# Side-chain replacements in a minibinder against an XRE family regulator

The binder covers a largely helical patch on an XRE family transcriptional regulator from Chitinophagaceae. A leucine, two phenylalanines and a cysteine give this surface a nonpolar core, with an adjoining loop, a histidine and a glutamate around it.

Target sequence, possibly one domain of the protein: MENSRYPNKLKLFRTCFGYSQKKVVTMLGLTDTSILSRWEHGLTTPRLDHVFLLARMYHSTPHELFDCLWEAAGNEHSLSGQFDHSNSQQSFSP

Starting binder, 92 residues: MAEEARELIRLMDELRRRGFIITRRRYRRIDRLARLLARNGAVPKDPVFLALLKEAYRKSRAGRPISEDQKRAFRKQIRRFRRKLRGVIAAA

Co-folded model of the target and the binder:
């Protein structure tokens, strides 16, 4: 968990929806639950098309499901830091 | 924000009592209250609650209840969210 390379909320949404891993992989048109398990543990990432399908399935968005990656991308290209901390409307939150 | 939290608790309790069948008007009100409380920092944003709420509304439009597994998950999520909302009320 703490050593997850790609932290995400996939397992949280799946379990809260009451879906088994088998049900989700079947809905994605896949056969092997091990690939979903690797995504959920953050060992690998899904292809973009699977991210969109999961987001639709869970009534969510890619940046909610992968919120840590979304925020990390913002920190890497910090709009506040890159545009001076004096303020930028491009910053995510002053 | 205490008043908004109290209203949200009442609406969530009603949703549960009605077997998670929800009208468009009730769905929009619950959704707005949850987002308002999160936007104002009174509670953390709860995207799972909002997702389950949307699923319940989707099924309600189709004249169908959510599954028993989904009801159990939603009850659990409501209990957790309710506890946070009670904290907002107590802090007021």
């Amino acid at each position: 968990m703490e050593n997850s390379r790609y932290p995400n909320k996939l397992k949280l949404f799946r379990t809260c929806f009451g879906y088994s891993q088998k049900k989700v992989v079947t809905m994605l048109g896949l056969t092997d639950t091990s690939i979903l398990s690797r995504w959920e543990h953050g060992l690998t990432t899904p292809r973009l098309d699977h991210v969109f399908l999961l987001a639709r399935m869970y009534h969510s968005t890619p940046h909610e499901l992968f919120d840590c990656l979304w925020e990390a991308a913002g920190n890497e290209h910090s709009l506040s830091g890159q545009f001076d901390h004096s303020n930028s409307q491009q910053s995510f939150s002053p | 924000m205490a008043e908004e939290a109290r209203e949200l608790i009442r609406l969530m309790d009603e949703l549960r009592r009605r077997g998670f069948i929800i009208t468009r008007r009730r769905y929009r009100r619950i959704d707005r209250l949850a987002r308002l409380l999160a936007r104002n920092g009174a509670v953390p944003k709860d995207p799972v609650f909002l997702a389950l709420l949307k699923e319940a509304y989707r099924k309600s439009r189709a004249g169908r209840p959510i599954s028993e597994d989904q009801k159990r998950a939603f009850r659990k999520q409501i209990r957790r969210f309710r506890r946070k909302l009670r904290g907002v009320i107590a802090a007021a």

All structures are computed, and each binding change reflects a structure prediction model's assessment of the interface, not a measurement.

In the starting complex, binder helix 3 supplies most contacts. Its P47, V48, A51 and L52 cover target L12, F13, C16 and F17, while its K54 and E55 meet target H59. Binder K45, in a loop, forms a salt bridge with target E64, and A73 in helix 4 rests against target C16. Each candidate is made from the running best and compared with it.

## K54->R

Replacing binder K54 with arginine gives a large predicted loss. The helix 3 lysine lies against target H59, whereas the candidate cannot be placed on the target with confidence. The charge is conserved, so the broader guanidinium group may be the difficulty. The starting design remains the running best.

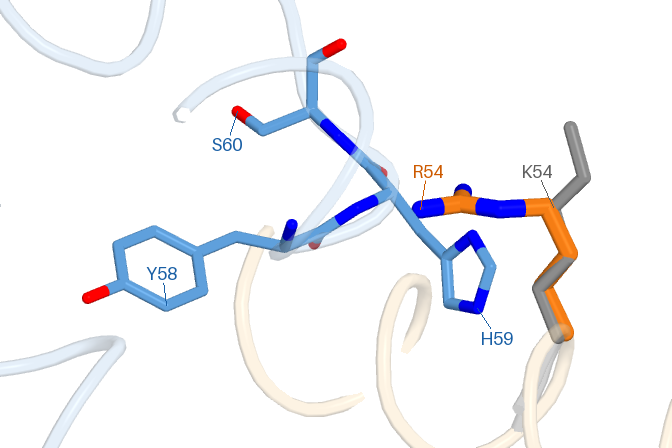
K54->R laid onto the earlier design's pose near target Y58, H59 and S60, with the old side chain gray, the new one orange and target residues blue. Dashes in these pictures mark polar contacts in a single prediction; the text follows the consensus of the predictions, so the two can differ.

## V48->A

With V48->A in helix 3, the modelled interface deteriorates sharply. Valine fits against target L12, F13 and C16, and the alanine candidate has no reliable binding geometry. Losing two methyl groups probably leaves this nonpolar patch underfilled, and valine stays.

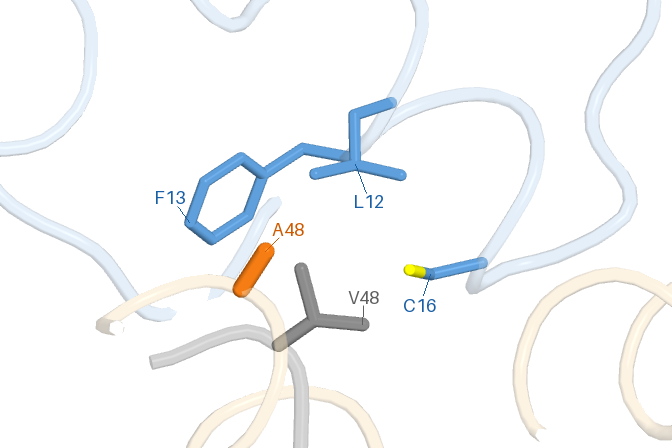
V48->A with target L12, F13 and C16.

## L52->I and Q70->M

Together, L52->I and Q70->M are predicted to diminish binding greatly. Binder L52 in helix 3 contacts target C16 and F17, while Q70 in helix 4 only grazes target F17 and Y19. No dependable complex emerges for the pair. Isoleucine branches closer to the backbone and methionine lacks the amide, but their effects cannot be separated. Neither is kept.

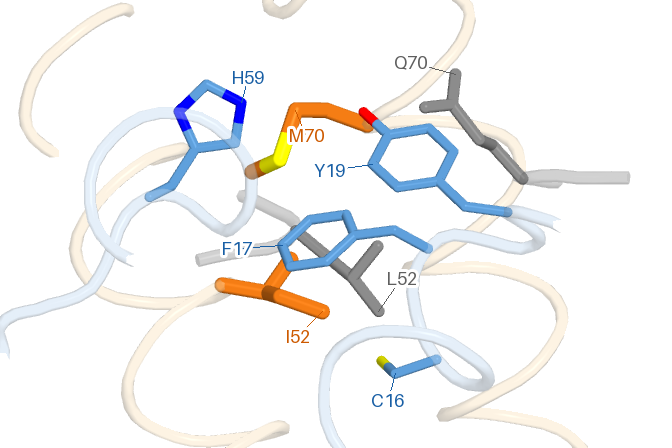
L52->I and Q70->M with target C16, F17, Y19 and H59.

## D69->K

D69->K in helix 4 yields a predicted gain. The aspartate hardly reaches target loop residue G18, whereas lysine settles against it. The longer chain plausibly covers the backbone that glycine leaves exposed, although the charge reversal could also contribute. This candidate becomes the running best.

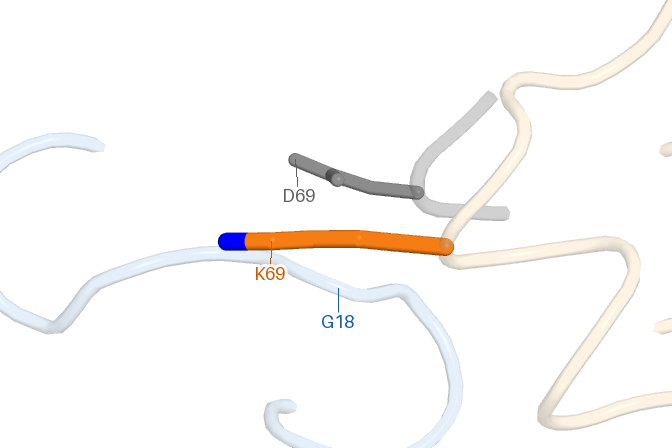
D69->K with target G18.

## A51->G

A large predicted loss follows A51->G. This helix 3 alanine nestles among target F13, F17 and H59, and the glycine candidate's placement is uncertain. Glycine removes the methyl group and tends to destabilize helices, either of which could explain the result. Alanine is retained.

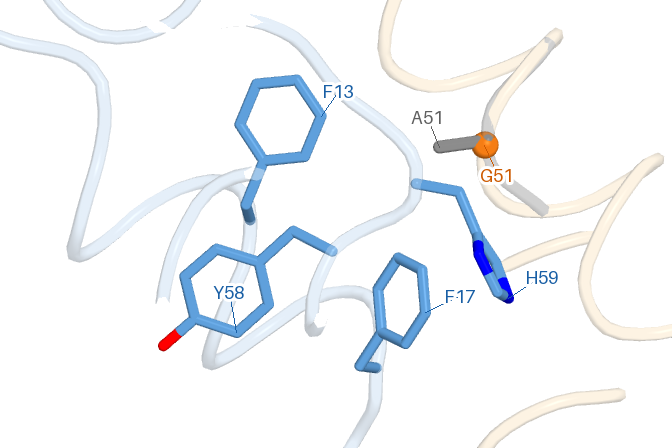
A51->G laid onto the earlier design's pose, with target F13, F17, Y58 and H59.

## L52->N

The modelled interface deteriorates severely with L52->N. In the running best, the leucine leans on target F17; with asparagine, no convincing arrangement is found. A shorter, polar side chain is probably a poor partner for the phenyl ring, and the replacement is dropped.

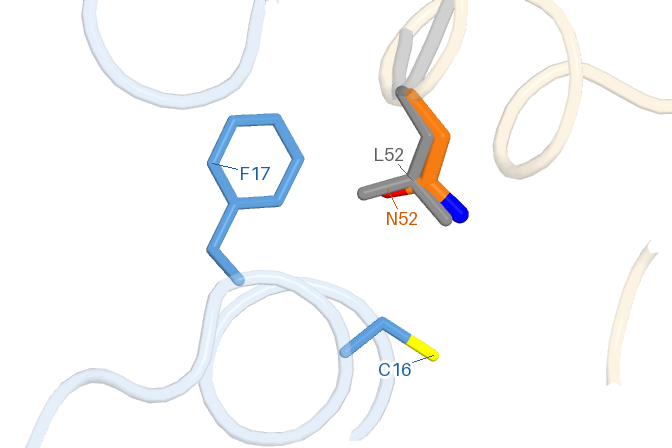
L52->N laid onto the earlier design's pose, with target C16 and F17.

## Q70->Y

Tyrosine in place of binder Q70 is predicted to diminish binding greatly. In the running best, the glutamine lies against target F17 and hydrogen-bonds to its backbone. The candidate has no trustworthy docked structure, suggesting that a rigid ring cannot stand in for the flexible amide. Glutamine stays.

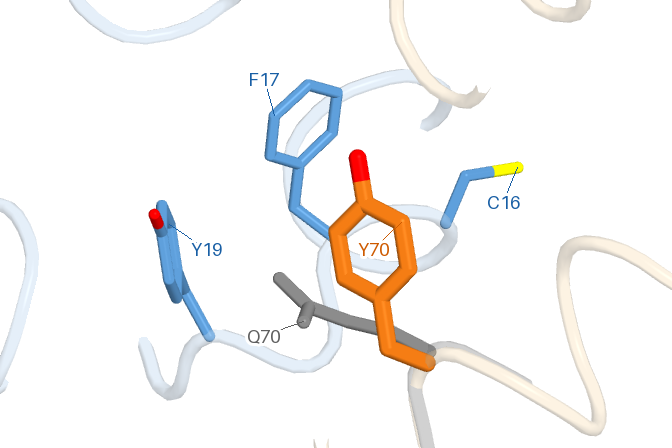
Q70->Y laid onto the earlier design's pose, with target C16, F17 and Y19.

## V48->Y

V48->Y produces a large predicted loss. Valine's contacts with target L12, F13 and C16 give way to an uncertain placement of the binder. Since alanine also fares badly, this site appears to need a close size match, which tyrosine exceeds. The running best is unchanged.

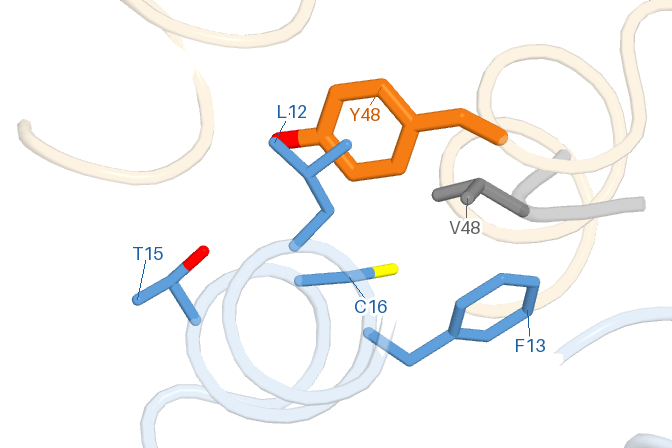
V48->Y with target L12, F13, T15 and C16.

## E55->H and A73->N

With E55->H and A73->N, the modelled interface improves greatly. In helix 3, histidine preserves the glutamate's contact with target F17 and its hydrogen bond to target H59, and also rests against H59. In helix 4, asparagine keeps the alanine's contact with target C16 and adds hydrogen bonds to the backbone of target T15 and C16. Binder A51 loses touch with H59.

An imidazole suits aromatic neighbours, and an amide can satisfy exposed backbone groups. Either could account for the gain, and both are carried forward.

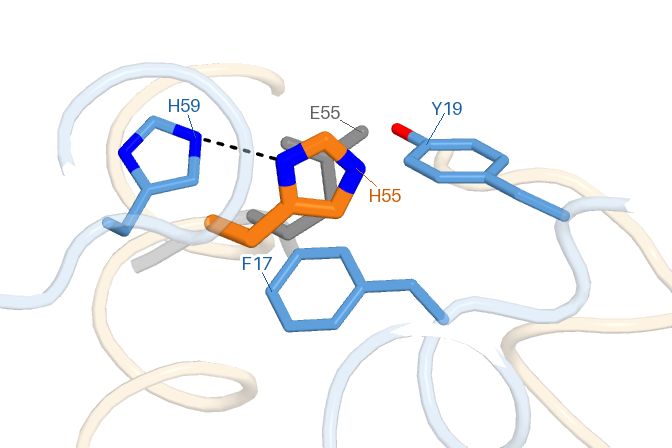
E55->H with target F17, Y19 and H59.

## N73->S

N73->S leaves predicted binding about the same. Serine still touches target C16 and hydrogen-bonds to its backbone, but lacks asparagine's bond to target T15. That bond therefore seems dispensable, and a small polar side chain sufficient. The running best keeps asparagine.

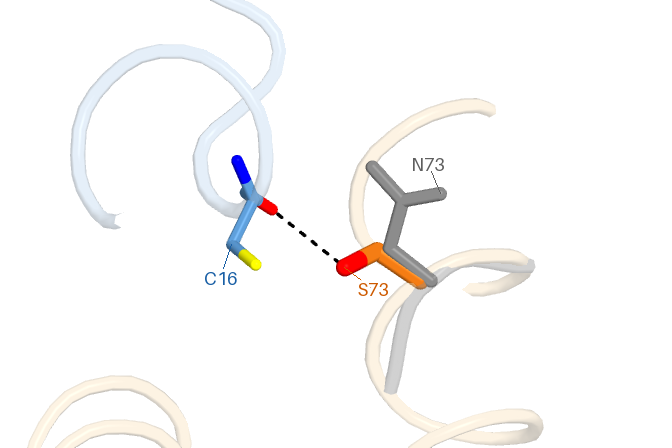
N73->S beside target C16, with the old binder laid onto the new pose.

## K54->L and Q70->Y

Combining K54->L with Q70->Y causes a large predicted loss. Leucine maintains the lysine's contact with target H59, which binder A51 also regains. Tyrosine lies against target F17 but forfeits glutamine's hydrogen bond to its backbone. The earlier loss with Q70->Y alone makes tyrosine a likely contributor, while leucine's own effect is unresolved. Both are discarded.

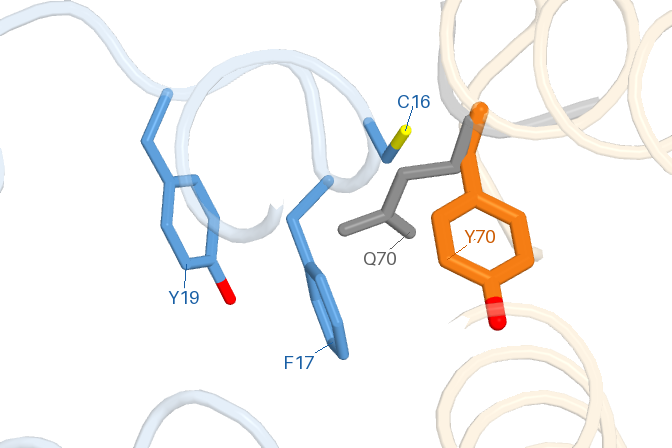
Q70->Y with target C16, F17 and Y19.

## V48->Q

For V48->Q, the modelled interface deteriorates sharply. Glutamine touches the same target residues as valine, L12, F13 and C16, and binder A51 regains target H59, so lost contacts do not explain the result. Partly burying an amide on a nonpolar surface is probably costly. Taken with alanine and tyrosine, this points to a need for both the right size and hydrophobicity, and valine stays.

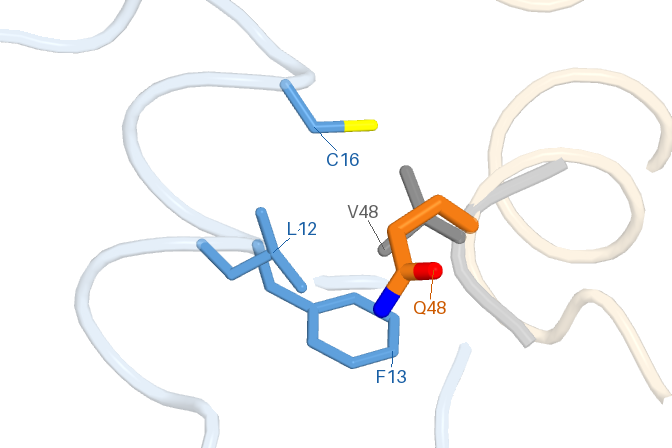
V48->Q with target L12, F13 and C16.

## L15->A

Replacing binder L15 with alanine makes no appreciable predicted difference. Neither side chain at this helix 1 position holds a persistent contact with the target, consistent with the neutral result. Leucine is retained.

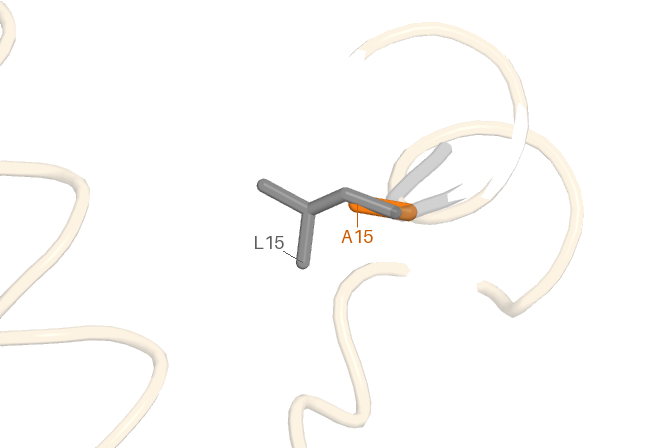
L15->A, with no target residue close enough to be drawn.

## P47->G

P47->G in helix 3 is predicted to boost binding. Proline sits against target E64 in the running best, whereas glycine only brushes target F13 and E64. Meanwhile, binder A51 recovers its contact with target H59. Removing the rigid ring may let the helix settle better, although the same A51 contact also appears in losing candidates and cannot alone explain the gain. Glycine enters the running best.

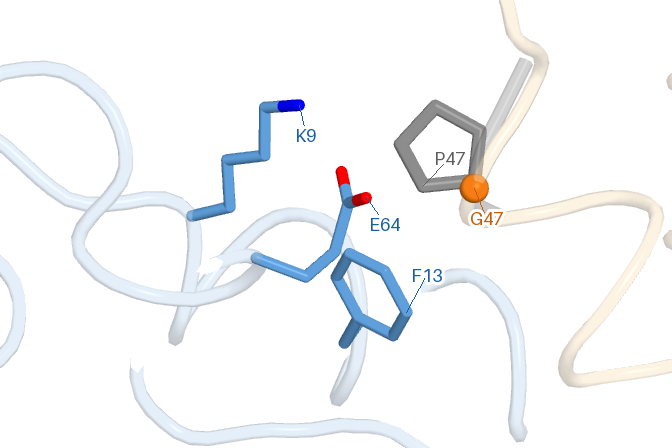
P47->G with target K9, F13 and E64.

## K54->R with G47 present

On this background, K54->R gives a predicted loss. Arginine keeps the lysine's contact with target H59, hydrogen-bonds to its backbone and forms a salt bridge with target E64. Binder L52 gains target C16, while A51 loses H59. The added polar contacts do not account for the decline; as in the earlier arginine candidate, the bulkier group may disturb the seating of helix 3. Lysine stays.

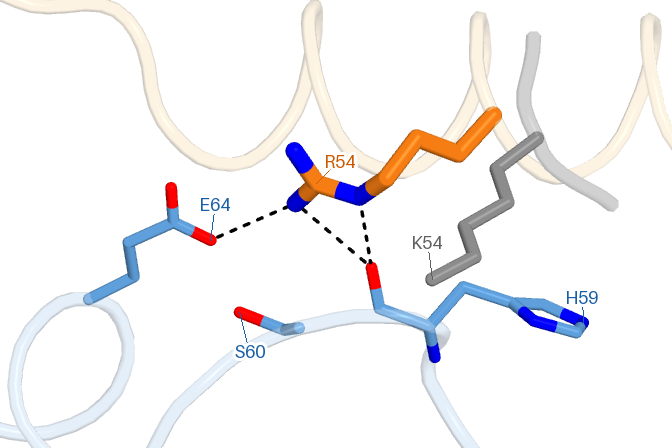
K54->R with target H59, S60 and E64.

## R61->A

The modelled interface is essentially unchanged by R61->A. Although this position belongs to binder helix 3, neither arginine nor alanine engages the target consistently. The positive charge appears unnecessary for the interface, and the replacement is not adopted.

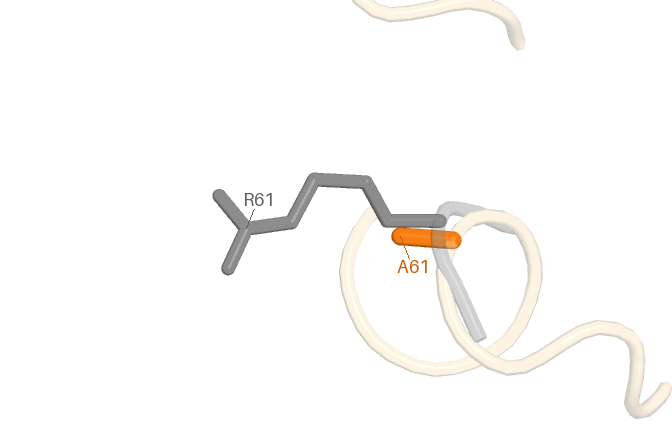
R61->A, with no target residue near enough to be shown.

## A51->G with G47 present

Here, A51->G is predicted to diminish binding. Alanine fits against target F13, F17 and H59, while glycine only skims target F17, Y58 and H59. The binder also loses the K45 salt bridge to target E64, the H55 hydrogen bond to target H59 and the R58 contact with H59. Both glycine candidates suggest that the methyl group helps position the surrounding interface, and alanine is kept.

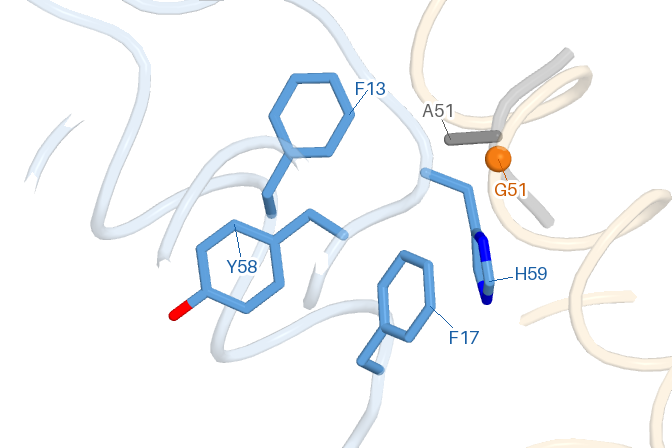
A51->G with target F13, F17, Y58 and H59.

## K45->R

K45->R gives neither a clear predicted gain nor a loss. Both side chains reach from the binder loop to form a salt bridge with target E64, so either cation seems adequate. The running best retains lysine.

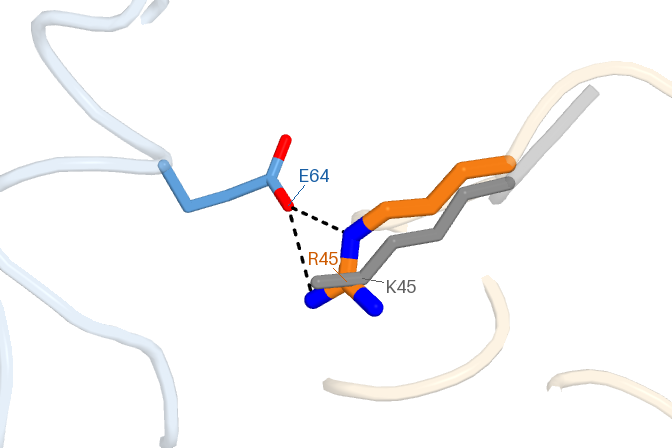
K45->R with target E64.

## The final design

The best design overall carries P47->G, E55->H, D69->K and A73->N. Its interface is modelled with confidence and shows a large predicted gain over the start.

Final binder sequence: MAEEARELIRLMDELRRRGFIITRRRYRRIDRLARLLARNGAVPKDGVFLALLKHAYRKSRAGRPISEKQKRNFRKQIRRFRRKLRGVIAAA

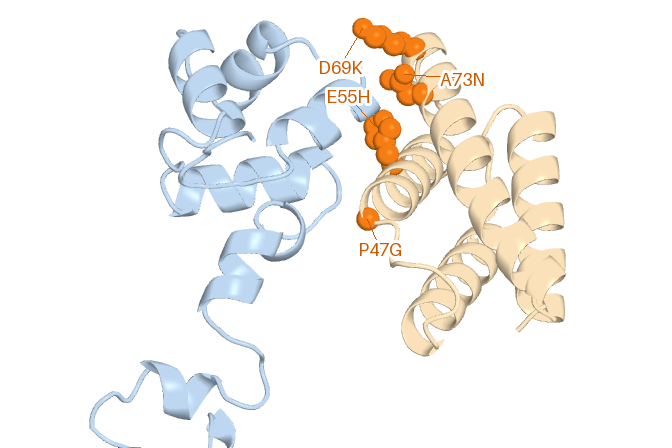
The whole final complex, with the target pale blue, the binder pale orange and side chains that differ from the start as orange spheres.

## What the predictions favor on this target

The predictions favor closely fitted nonpolar side chains on binder helix 3: V48 against target L12, F13 and C16, A51 among target F13, F17 and H59, and L52 against target F17. Smaller, bulkier or polar residues at 48, glycine at 51 and asparagine at 52 are all disfavored. Glycine is preferred to proline at 47, where direct contact is slight.

Around this core, binder K54, H55 and R58 meet target H59, with lysine preferred to arginine at 54 despite arginine's extra polar contacts. Either cation serves at binder position 45, opposite target E64.

On helix 4, the predictions favor K69 over target G18, Q70 hydrogen-bonded to the backbone of target F17, and asparagine or serine at 73 for the backbone of target C16. The benefits of H55 and N73 are seen only as a pair. The main changes to avoid are those that disturb the nonpolar fit of helix 3 or exchange the Q70 amide for a bulky tyrosine ring.